Student: The target is a GNAT family N-acetyltransferase from Clostridium perfringens: ETVSKEYKDSVLELSERDFNPLKIIFFKEKDKIIGFATYIIYIDESGKSIILEYCINKEFRNKGLGKIAYSKLQEKMIKEGAKTIELTPTNKRNELFWKYNGFSNTRIFLQDGRTLLIKKLR

The starting binder is this nanobody: DVQLQASGGGSVQAGGSLRLSCVASQNISRFNDVGWYRQVPGSQRERVALIAYPLTITAGSVEGRFTISRDNAKNSIYLQMNNLKPEDSAVYYCRAYSKRAYWGQGTQVTVSS

Backbone model:
């Protein structure tokens, strides 16, 4: 057991909040879950948003599914009011993935020194 | 309802430091998002720092001079402000989310040259 009950309760409360709710989505192919994402859109901050988690299951990686899944996520976020997306890559390979999807460096570092990437949506 | 009480502002010379505090009336461990914002008269409120687990983000305008932290045991959110510049003068507001967003009343920071 590695996930606390407090964490699960917090995710549920955030997903049910009326204002800038935490969104959890699952990516599927032929009724199989191939990955998931979590994100928040801050409507009252001009549509700034953050992708908090983005994960494609290991067995489905390197088959182009990550780019397709991101494209669908981006379309959904645009319809929900997102104007920009911020995130931090987990490693160099992940960073290349995001840059191929149109994300750019911000010259801003997180407090822990990790790079923040941004994409302006249209 | 959640009440946020911001404090720690004041006047300081350029180059100085201040530590802002924000005490919540309820346990803040349930808030995924906590942050600090600032506003000068005539401008929109600007996000200065945000904790949205697992990310902690600060605005590019503060160029790494500010550090946000939270202490769930003390129901407190902090903003450590170093190497302050006159353009950092503003009213600073803390913010936290539960079922809705809550704002502190603000604390004035004035940086003189």

Where do they meet?

Tutor: The site includes a target helix around E6 to E16, the following loop from R17 to N20, and strand residues I40, Y42, I50 and L52. It also takes in acidic D44 and E45 and a loop from R107 to Q111. All structures and binding outcomes here are computed predictions, not measurements. Numbering is sequential along each chain and follows no antibody scheme.

Student: The first round is S98G in the binder's CDR3, where serine has no stable target contact. What happens?

Tutor: Predicted affinity increases, and G98 is carried forward. Glycine only grazes target R17, D18 and F19, but binder G60 gains a backbone hydrogen bond with target R107. Glycine's flexibility may let the nanobody settle differently.

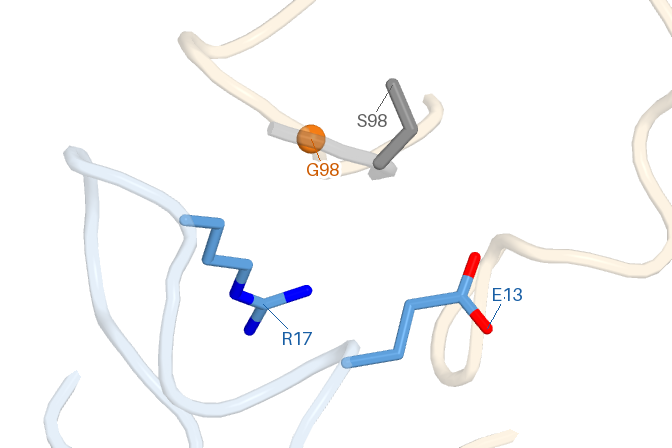
S98G is shown near target E13 and R17, with the old side chain gray, the new one orange and target residues blue. Each close-up shows one of several predicted models, with close polar atoms joined by dashes; the discussion ignores those that don't recur across predictions.

Student: Binder Y97, also in CDR3, rests against target F19 and Y42 and hydrogen-bonds to E45. How does Y97Q fare?

Tutor: It is predicted to weaken binding greatly. Glutamine hydrogen-bonds to target N20 and the F19 backbone, but these bonds probably cannot replace the ring's broad packing surface.

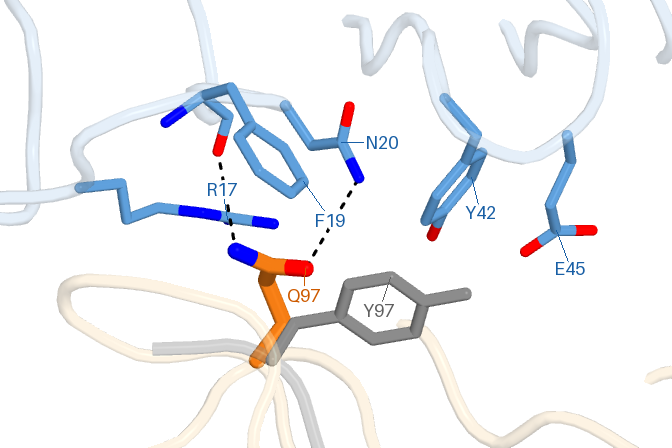
Y97Q is shown with target F19, N20, Y42 and E45.

Student: What about P54D in CDR2, where proline lies against target E53?

Tutor: Predicted affinity decreases sharply. Aspartate finds no lasting partner, and binder T56, T58 and G60 lose their backbone hydrogen bonds to target Q111, F109 and R107. Proline's rigidity may hold this stretch in shape.

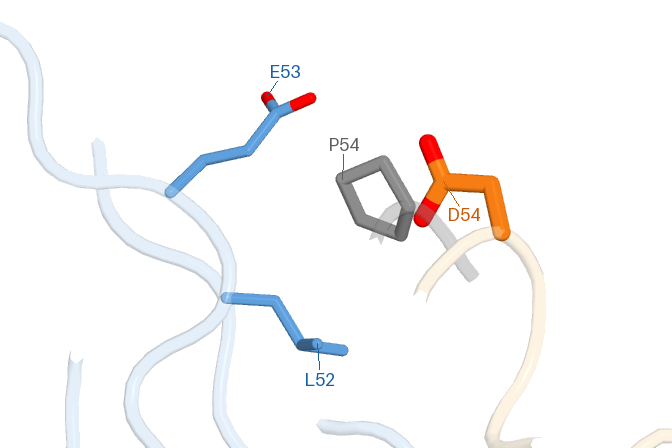
P54D is shown with target L52 and E53.

Student: Y97R again replaces the tyrosine that meets target F19, Y42 and E45. What does arginine do?

Tutor: It is predicted to be very damaging. Arginine keeps contact with target Y42 and forms a salt bridge to D44, but packing against F19 disappears. Matching a charge seems a poor trade for the aromatic ring.

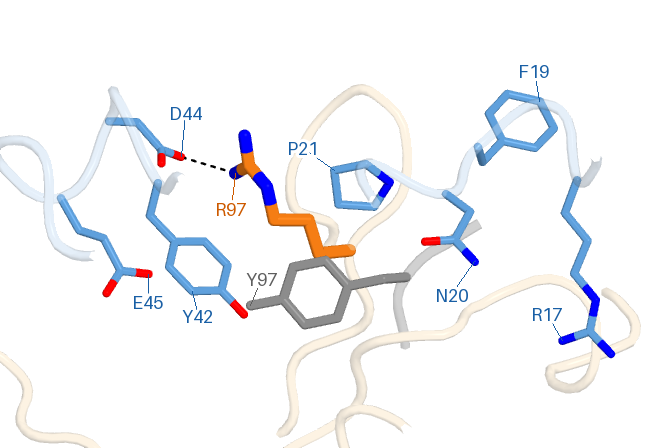
Y97R is shown with target F19, Y42, D44 and E45.

Student: In CDR2, binder Y53 only brushes target L52. What follows from Y53R?

Tutor: Predicted affinity decreases. Arginine makes the same faint contact, while binder G60 and E63 lose their contacts with target R107 and F109. The cost may be indirect, through how the loop sits.

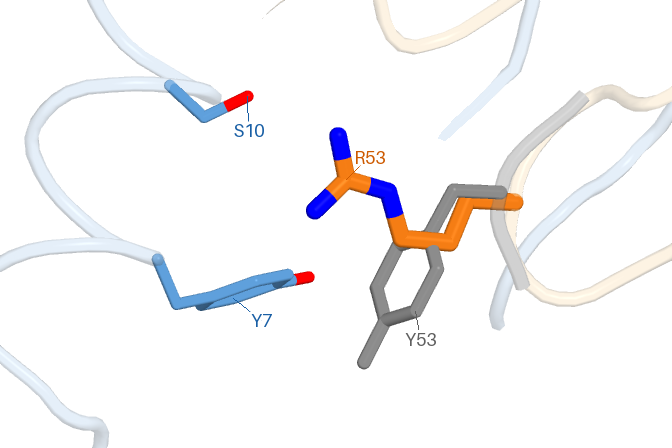
Y53R is shown with target Y7 and S10.

Student: And R100Y in CDR3, where arginine hardly reaches target F19?

Tutor: The mutation is predicted to weaken binding. Tyrosine touches that residue just as lightly, so the contacts offer no explanation.

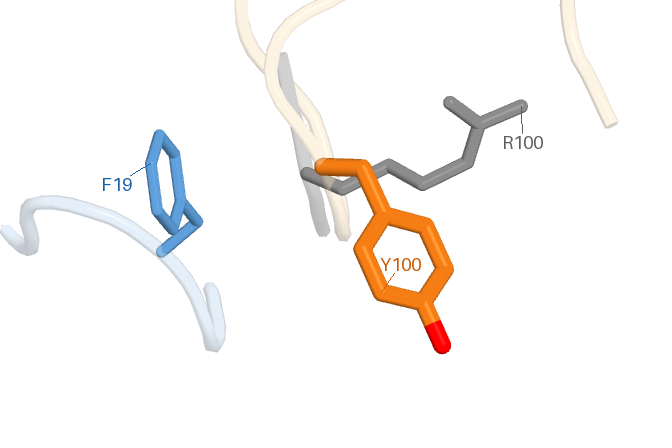
R100Y is shown with target F19.

Student: Binder T56 in CDR2 lies against target Q111, and their backbones share a hydrogen bond. How does T56V compare?

Tutor: It is predicted to be damaging. Both contacts survive, leaving the cause unclear. Valine is similar in size, so threonine's hydroxyl may matter to the loop or its exposure to water.

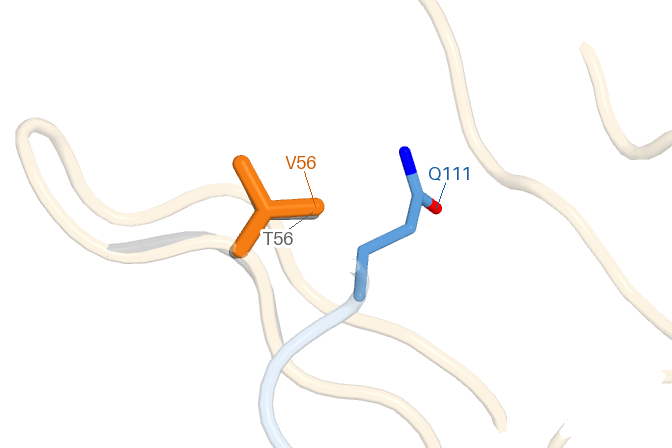
T56V is shown with target Q111.

Student: In CDR1, binder N32 skims target I40 and L52. What does N32D bring?

Tutor: A decrease in predicted affinity. Aspartate grazes target L14 and R17 instead. Binder R30 gains a salt bridge to target E6, but binder G60 loses its bond to target R107. The added charge may shift the binder unfavorably.

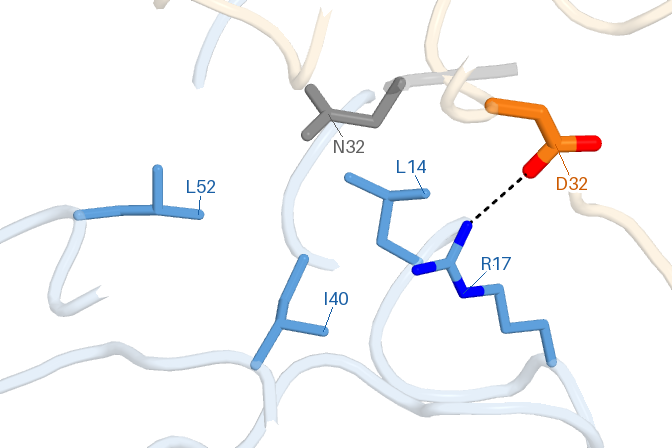
N32D is shown with target L14, R17, I40 and L52.

Student: Its neighbor D33 forms a salt bridge with target R17 and a hydrogen bond to Y42. What about D33L?

Tutor: It is predicted to weaken binding severely. The variant cannot be placed reliably on the target, so its contacts are unknown. Leucine's side chain can make neither polar interaction, which plausibly explains the loss.

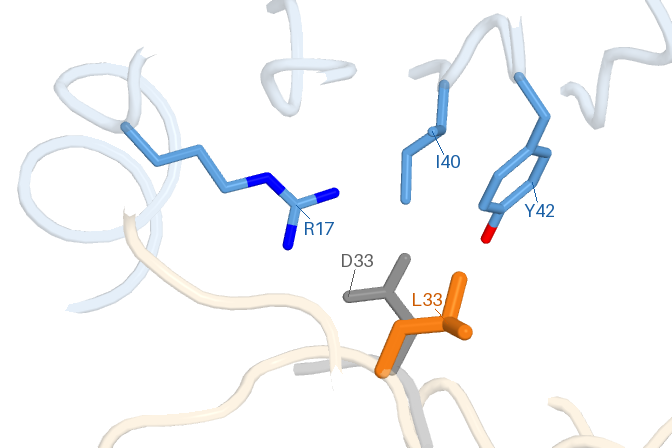
D33L is shown laid onto the earlier design's pose, with target R17, I40 and Y42.

Student: Binder A52 in CDR2 lightly touches target Y42 and L52. How does A52L turn out?

Tutor: It is predicted to be advantageous, and joins G98 in the best design so far. The leucine nestles against target I40, I50 and L52, probably covering a hydrophobic patch that alanine is too short to fill. Binder R30 and N32 also gain contacts with the target helix, although binder T58 and G60 lose their backbone bonds.

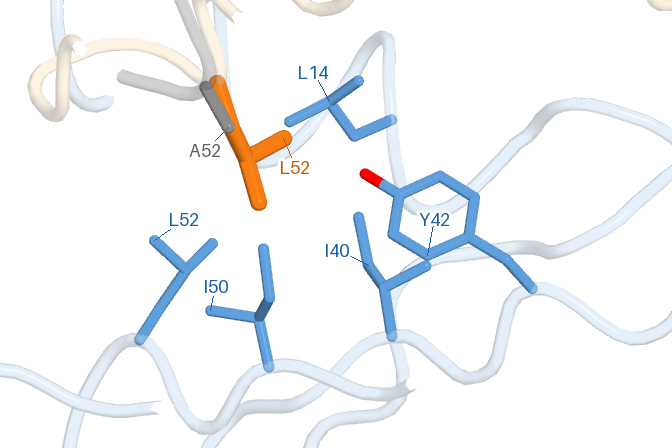
A52L is shown with target I40, Y42, I50 and L52.

Student: Binder Y53 now sits against target E6, Y7 and S10, with a hydrogen bond to E6. What does Y53L do?

Tutor: Predicted affinity decreases steeply. Leucine contacts target Y7, S10 and L14 but no longer engages E6. Since arginine also fares worse here, tyrosine's ring and hydroxyl may both suit this position.

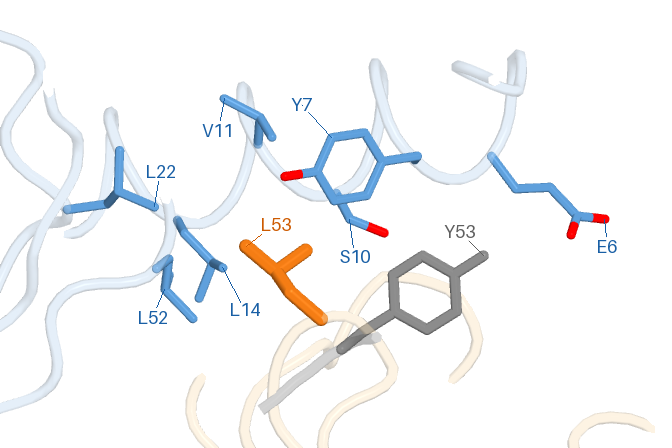
Y53L is shown with target E6, Y7, S10 and L14.

Student: Further along CDR2, binder T58 has only glancing contact with target I108, F109 and Q111. And T58Y?

Tutor: This is predicted to strengthen binding, so it is kept alongside binder G98 and L52. Tyrosine lies against target Q111 and restores the backbone bond with F109, while binder G60 regains its bond with target R107. The larger side chain may steady this backbone pairing, despite some contacts lost elsewhere.

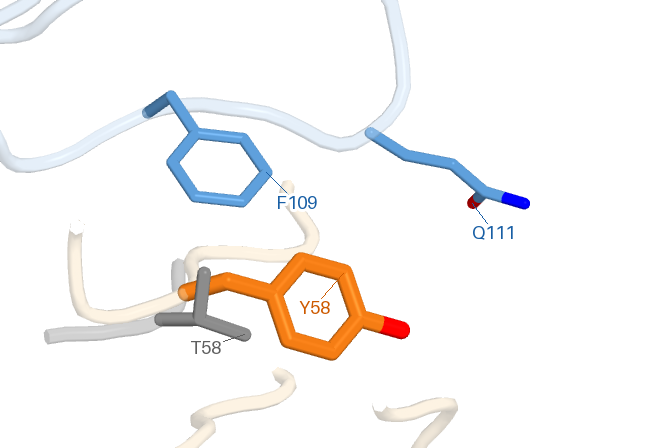
T58Y is shown with target F109 and Q111.

Student: In this design, binder P54 rests on target Y7. What happens with P54K?

Tutor: It is predicted to be highly damaging. Lysine forms a salt bridge with target E6, but binder Y53 loses its hydrogen bond to that residue. With both charges faring badly, the likely common cause is losing proline's shape and stiffness.

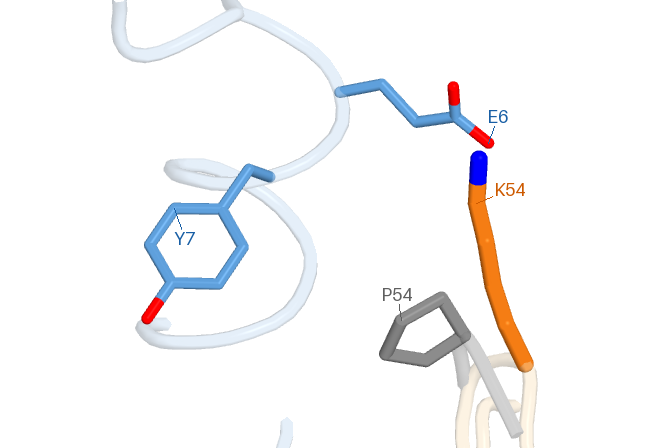
P54K is shown with target E6 and Y7.

Student: Binder Y97 now contacts target R17, F19, N20 and Y42, hydrogen-bonding to N20. How does Y97D fare?

Tutor: Predicted affinity decreases. The short aspartate scarcely reaches target R17, N20 and Y42. As with glutamine and arginine, the missing ring is the likely cause.

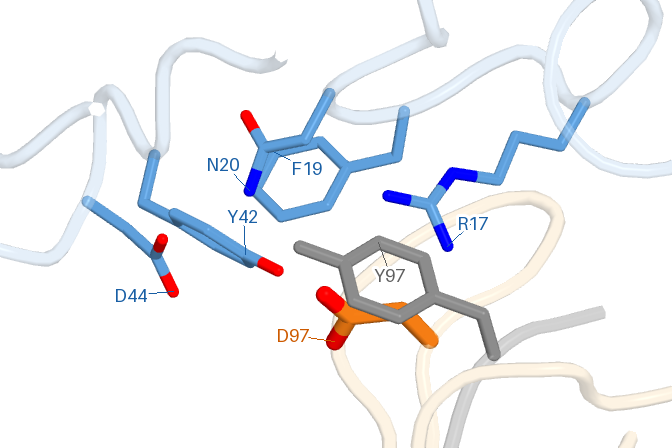
Y97D is shown with target R17, F19, N20 and Y42.

Student: What about S29Y in CDR1, where serine just grazes target E13?

Tutor: It is predicted to be tolerated, with essentially no change, and the best design so far keeps serine. Tyrosine packs against target E13 while binder R30 stops doing so, perhaps an even exchange.

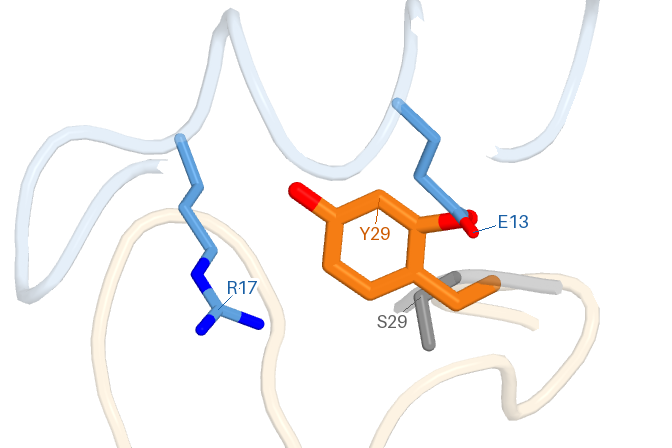
S29Y is shown with target E13 and R17.

Student: The binder's L52 sits against the target's I40, I50 and L52. What is the effect of L52S?

Tutor: It is predicted to weaken binding. Serine only brushes target I40, Y42 and L52, and binder N32 loses contacts with the helix. Like alanine, serine seems too small for this patch, and it is polar as well.

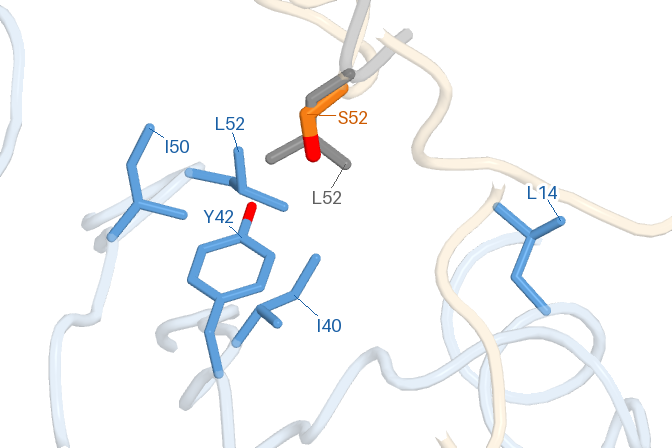
L52S is shown with target I40, Y42, I50 and L52.

Student: Binder N32 now lies against target S10 and L14 and hydrogen-bonds to E13. What does N32Y do?

Tutor: Predicted affinity decreases greatly. Tyrosine spreads across target D9, S10, E13 and L14 without that hydrogen bond, and binder D33, Y53 and Y97 each lose contact with a target residue or a bond to it. Its bulk may displace these neighbors. Together with N32D, this suggests a need for a small, neutral, polar residue.

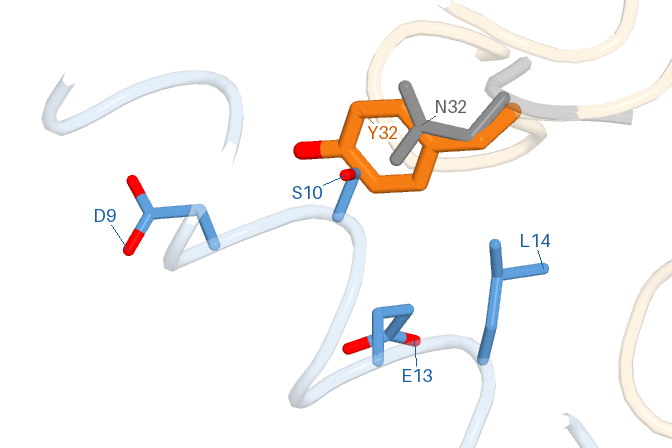
N32Y is shown with target D9, S10, E13 and L14.

Student: Which design is best overall?

Tutor: The one carrying A52L, T58Y and S98G. Its predicted affinity is far higher than the starting design's, and its interface is modelled with confidence. Its sequence is: DVQLQASGGGSVQAGGSLRLSCVASQNISRFNDVGWYRQVPGSQRERVALILYPLTIYAGSVEGRFTISRDNAKNSIYLQMNNLKPEDSAVYYCRAYGKRAYWGQGTQVTVSS

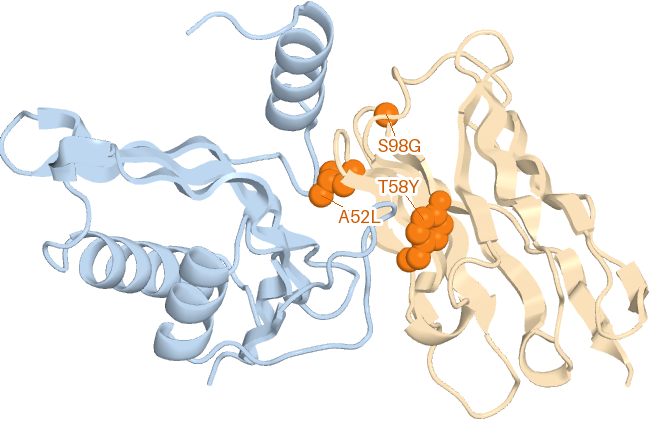
The whole final complex is shown with the target pale blue, the binder pale orange and the side chains that differ from the start as orange spheres.

Student: So what does this target want from a binder?

Tutor: The predictions favor a substantial hydrophobic side chain such as leucine at binder position 52, against target I40, I50 and L52. They favor tyrosine at 58 against target Q111, where the backbones pair, and glycine at 98, probably for flexibility.

They also favor keeping several binder residues: aromatic Y97 against target F19 and Y42, acidic D33 paired with target R17 and Y42, and, along the target helix, neutral N32, aromatic Y53 and rigid P54. Binder T56 and R100 are preferred to the replacements tried, for unclear reasons.

The changes to avoid, by these predictions, are shrinking position 52, making 33 hydrophobic, adding bulk or negative charge at 32, and trading the rings at 53, 54 or 97 for charged side chains. A new salt bridge or a wider contact can accompany weaker predicted binding, so each gain has to be weighed against what the rest of the interface loses.